Engineer: How does a small helical binder hold a surface that mixes greasy side chains, acidic groups and exposed loop backbone? That is the problem at this site on a YceD family protein from Thermithiobacillus.

The target is MLKTDAKWLDLRQIGERQETLAGQVSTAAMHRLRTVLTQVPPVVEVDLRLRREQAVVVAGGEIRLDGGIQCQRCLGDMPLLLVAPVHSGITASETLIGRMDESLEPVLVEGDRLELSAWVEDEILLSLPIAPMCTAWTGGVCPVSGIEPAVPAT

The starting minibinder is NSKLIKEIEELQEKYRKARKELFEIFAEMKKSGKRPDSKKLSKKIKEYKEAKKELIEKIFEYFEENQ

Analyst: Every structure and outcome here comes from computation, not measurement.

Engineer: What does binder Phe26 to Tyr do to the interaction?

Analyst: It loosens the predicted interaction. Phe26, on the first helix, rests against target Ile97 and Gly98. An added hydroxyl may suit that spot poorly, but the variant has no reliable pose to check.

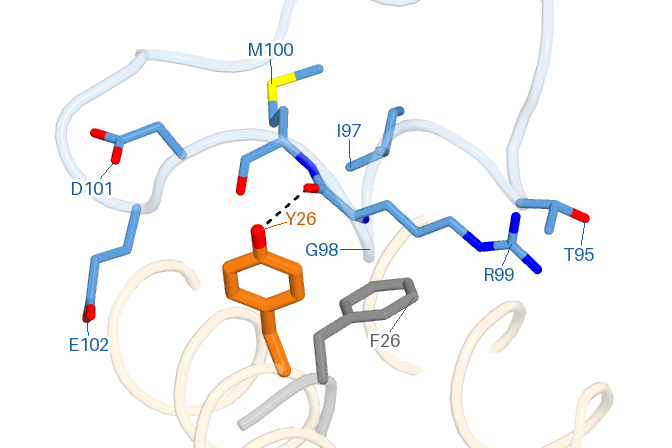
Binder Phe26 (gray) to Tyr (orange), with target residues in blue, including Ile97 and Gly98. The close-ups each come from a single predicted structure, whose polar contacts are dashed; the description keeps to bonds found in a majority of the models.

Engineer: What verdict would you give Phe23 to Ala, Phe60 to His and Asn66 to Gly together?

Analyst: Unfavourable; predicted binding goes down. Originally, Phe23 meets target Ile97, Glu102 and Pro106, Phe60 meets Arg32 and Thr35, and Asn66 grazes Gln70 and Gln72. Lost nonpolar surface is a plausible cause, but the pose is uncertain and no single edit can be blamed.

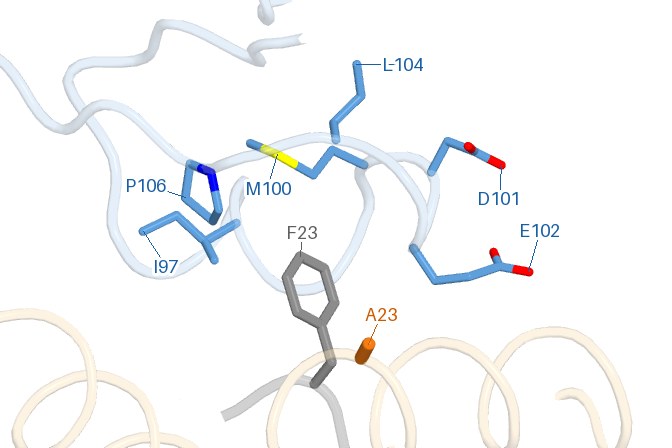
Phe23 to Ala, with target Ile97, Glu102 and Pro106.

Engineer: Leu22 to Glu: tighter, looser or the same?

Analyst: Much looser, as modelled. Leu22 lies against target Ile97, where burying a carboxylate would probably be costly. The new contacts are unresolved.

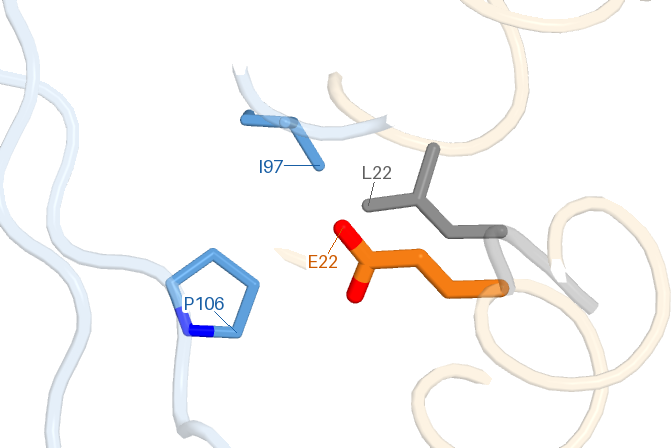
Leu22 to Glu, with target Ile97 and Pro106.

Engineer: True or false: the Lys30 to Asn design and the start bind about equally?

Analyst: False; it is predicted to bind worse. Lys30 only brushes target Gly98 and the variant cannot be placed reliably, so the contacts don't explain this.

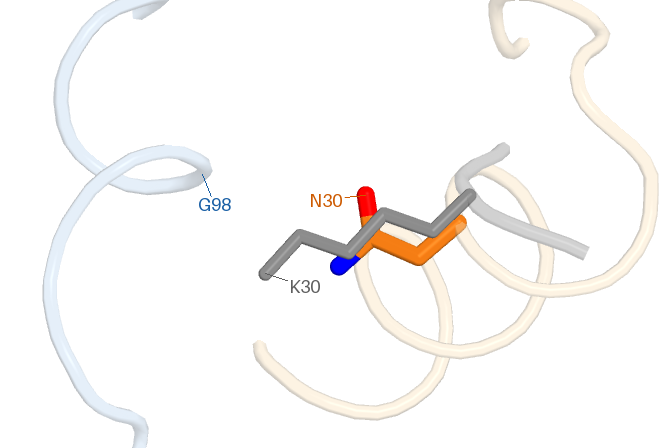
Lys30 to Asn, with target Gly98.

Engineer: What do Ile5 to Pro, Leu22 to Lys and Phe60 to Asn do to affinity?

Analyst: They sharply lower predicted affinity. Ile5 covers target Ile130 and Ala131, Leu22 covers Ile97, and Phe60 covers Arg32 and Thr35. Proline can disrupt a helix, and the other edits put polar groups at packing positions. Any could contribute, and no dependable pose emerges.

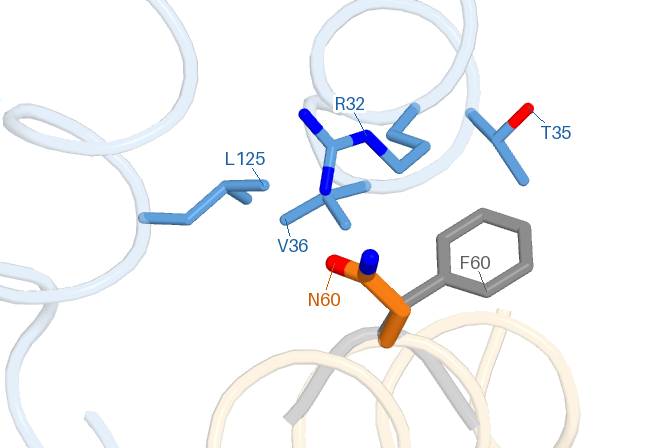
Phe60 to Asn, overlaid on the earlier pose, with target Arg32 and Thr35.

Engineer: What does Phe63 to Lys do to the interaction?

Analyst: It greatly loosens the modelled interaction. Phe63, on the second helix, sits among target Val36, Ile69, Leu128 and Pro132. That hydrophobic cluster likely has little room for a charge, though lysine's placement is uncertain.

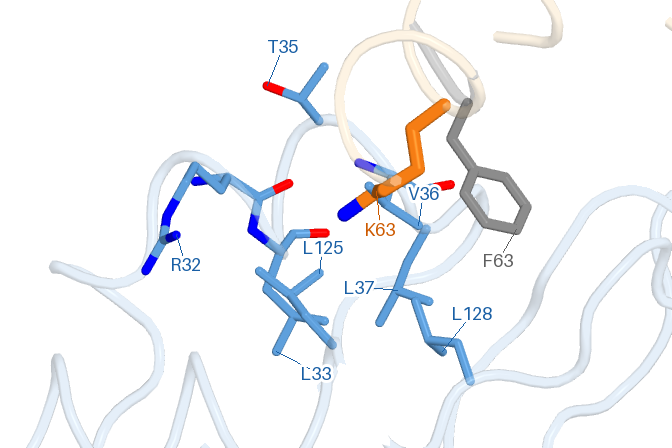
Phe63 to Lys, overlaid on the earlier pose, with target Val36 and Leu128.

Engineer: Your verdict on Ala27 to Arg?

Analyst: Strongly favourable; predicted binding goes up. Alanine has no lasting target contact, whereas arginine reaches from the first helix to form a salt bridge with Glu102 on a target loop. This design replaces the start as the current lead.

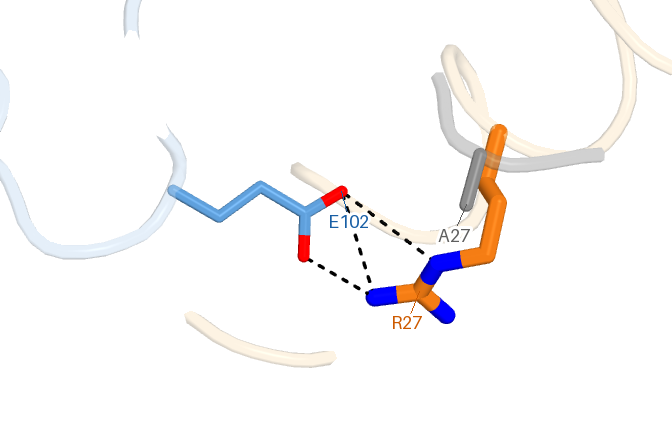
Ala27 to Arg, with target Glu102.

Engineer: Ile8 to Gln: tighter, looser or the same?

Analyst: Looser than the current lead, by prediction. Both side chains touch target Ile130, but a polar amide is presumably the poorer partner. Binder Phe63 also loses target Leu128, and new packing by binder Gln12 and Tyr62 apparently fails to compensate.

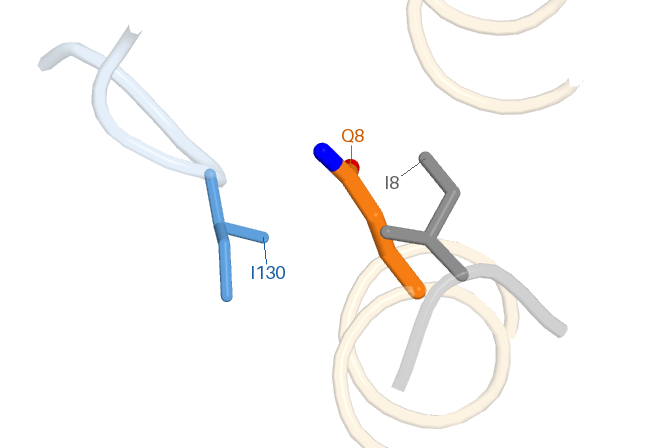
Ile8 to Gln, with target Ile130.

Engineer: True or false: Asn66 to Leu leaves binding about equal?

Analyst: False; it is predicted to bind better. Near the second helix's end, asparagine skims target Gln70 and Gln72, while leucine settles against Gln72. Binder Ile59 also gains target Leu126. Better packing and leucine's preference for helices may both help. The current lead now carries Arg27 and Leu66.

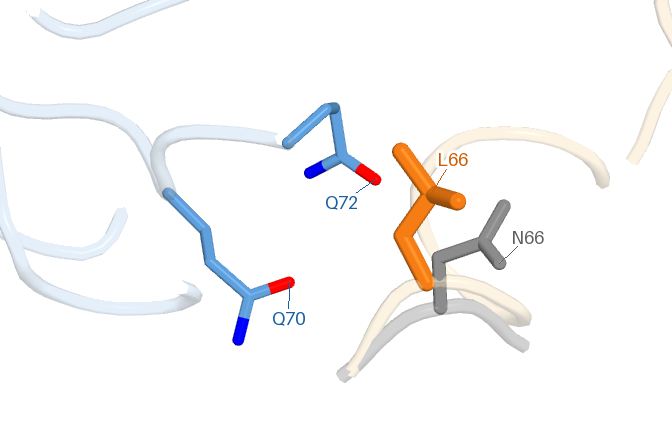
Asn66 to Leu, with target Gln70 and Gln72.

Engineer: What does Phe26 to Trp do to affinity?

Analyst: It lowers computed affinity. Tryptophan hydrogen-bonds to the backbone of target Gly98 and reaches Arg99, but gives up Thr95 and Ile97. Binder Phe23 loses target Ile97 too, and binder Lys30 loses its bond to Gly98. Taken with tyrosine, this suggests that groups larger than phenylalanine fit poorly here.

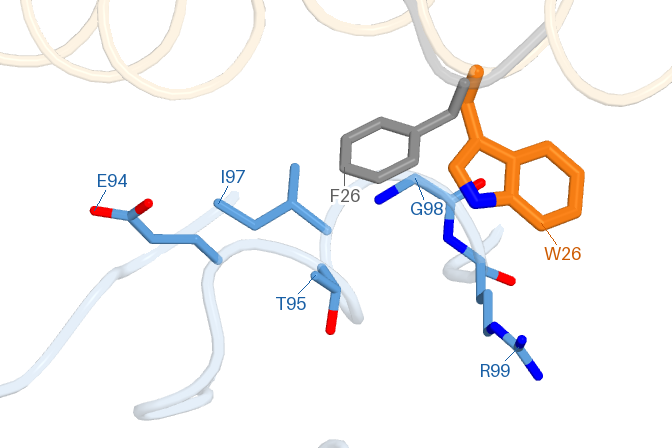
Phe26 to Trp, with target Thr95, Ile97, Gly98 and Arg99.

Engineer: How does Phe23 to Ile affect the interaction?

Analyst: It loosens the predicted interaction considerably. The ring spans target Ile97, Met100, Glu102 and Pro106, while isoleucine hardly reaches Glu102. A salt bridge appears between binder Lys52 and target Glu105, but seemingly cannot replace that broad coverage.

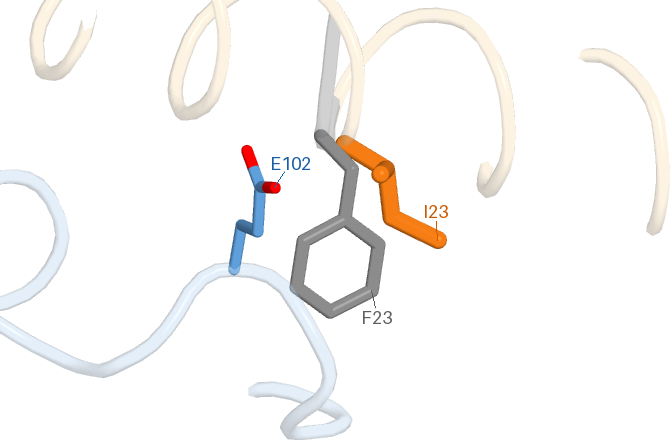
Phe23 to Ile, with the old binder overlaid on the new pose, beside target Glu102.

Engineer: And your verdict on Phe23 to Lys?

Analyst: Very unfavourable; predicted binding drops. Lysine lies along target Glu102 and bonds to its backbone, but abandons the ring's other partners. As with isoleucine, binder Lys30 loses its bond to target Gly98. The position appears to need a broad, flat side chain.

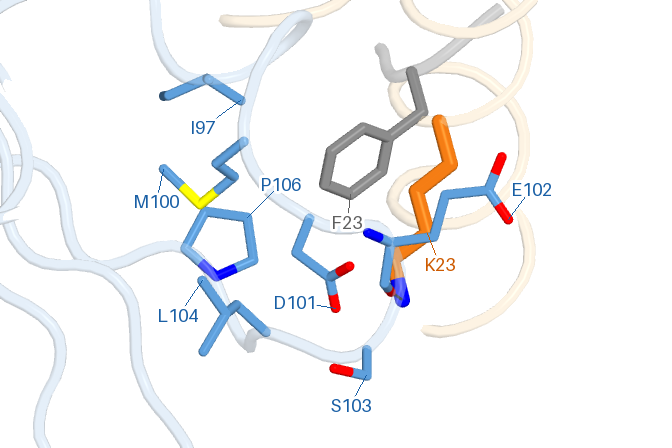
Phe23 to Lys, with target Ile97, Met100, Glu102 and Pro106.

Engineer: Arg27 to Asn: tighter, looser or the same?

Analyst: About the same, as modelled. A hydrogen bond to target Glu102 replaces the salt bridge, so the advantage over alanine may come from having a polar partner there, charged or not. The current lead keeps arginine.

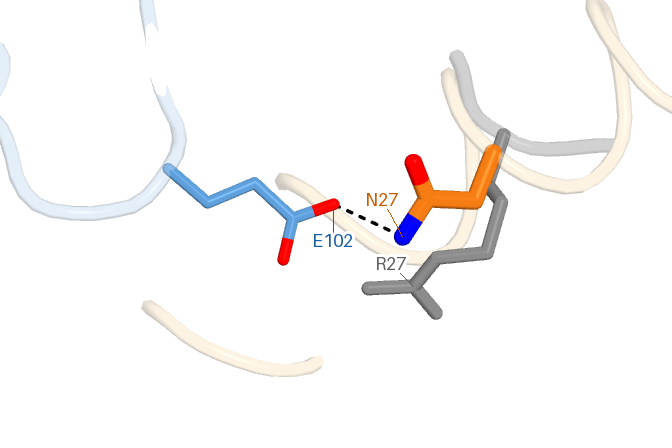
Arg27 to Asn, with target Glu102.

Engineer: True or false: the Ile45 to Phe design and the current lead bind about equally?

Analyst: False; expected binding is worse. On the second helix, the ring keeps isoleucine's contacts with target Glu94 and Leu108 and adds Ile97, but binder Lys49 loses Leu108. The extra bulk may disturb neighbouring packing.

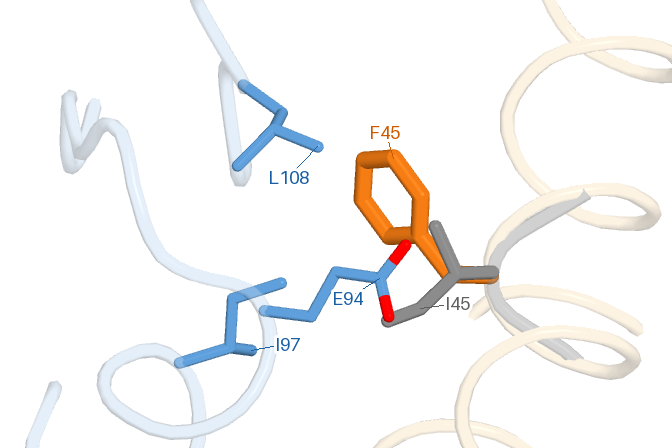
Ile45 to Phe, with target Glu94, Ile97 and Leu108.

Engineer: What do Tyr15 to His, Phe26 to Ile and Lys49 to Arg do to affinity?

Analyst: They raise predicted affinity, and all join the current lead. His15 gives up tyrosine's hydrogen bond to target Glu105, Ile26 retains only Gly98, and Arg49 stays on Leu108. Binder Met29 now meets target Gly98, while binder Lys30 meets Arg99 and bonds to Met100's backbone. These gains may outweigh the losses, which include binder Leu22 and Phe23 leaving target Ile97, but no edit can be credited alone.

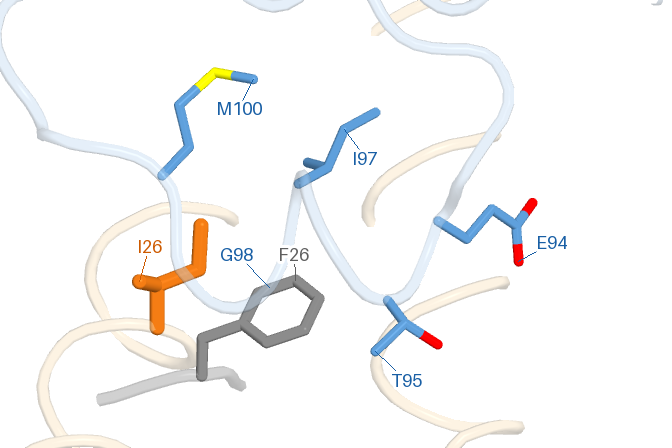
Phe26 to Ile, with target Thr95, Ile97 and Gly98.

Engineer: What does Arg19 to Asp do to the interaction?

Analyst: It greatly loosens the computed interaction. From the first helix, Arg19 bonds to the backbone of target Glu102 and Leu104 and forms a salt bridge with Glu105. Aspartate keeps none of this, probably because it is short and negative beside an acidic stretch.

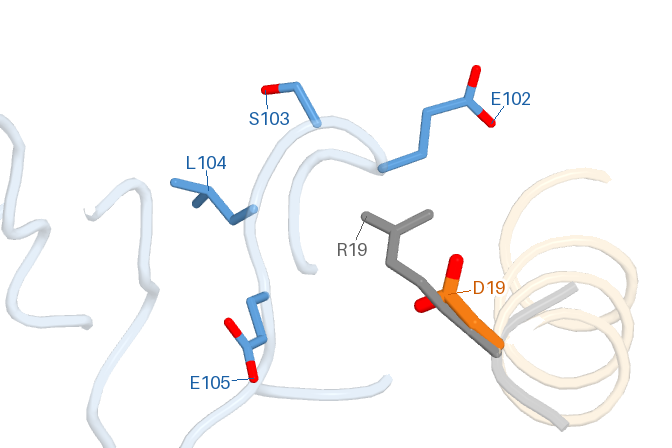
Arg19 to Asp, with target Glu102, Ser103, Leu104 and Glu105.

Engineer: Which design is best overall?

Analyst: The one combining Tyr15 to His, Phe26 to Ile, Ala27 to Arg, Lys49 to Arg and Asn66 to Leu. It is predicted to bind far better than the start, with a confidently modelled interface.

Its sequence is NSKLIKEIEELQEKHRKARKELFEIIREMKKSGKRPDSKKLSKKIKEYREAKKELIEKIFEYFEELQ

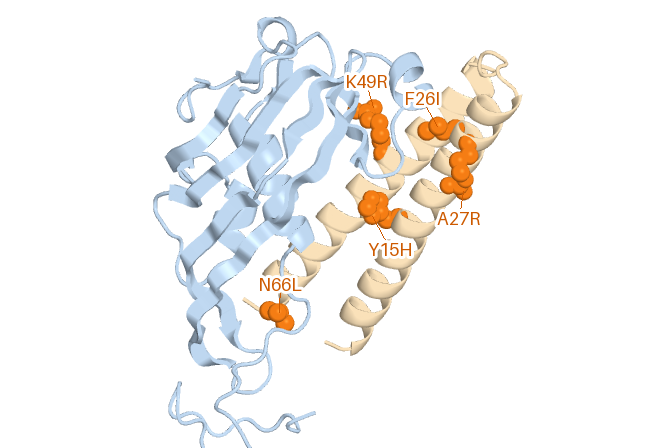
The final complex, with the target pale blue, the binder pale orange and side chains that differ from the start as orange spheres.

Engineer: So what does this target want from a binder?

Analyst: The predictions favor hydrogen-bond donors facing the target's acidic stretch from Glu102 to Glu105: arginine at binder position 19, and arginine or asparagine at 27. They also favor well-fitted nonpolar groups, with binder Phe23 against target Pro106, Phe63 in the cluster around target Val36 and Leu128, and binder Ile8, Leu22, Ile45 and Leu66 in support. Isoleucine works at 26, at least alongside its companion edits.

They disfavor charges at binder positions 22 and 63, an acid at 19, an amide at 8 or 30, removing the ring at 23, and extra bulk at 26 or 45, even when the replacement makes a new contact.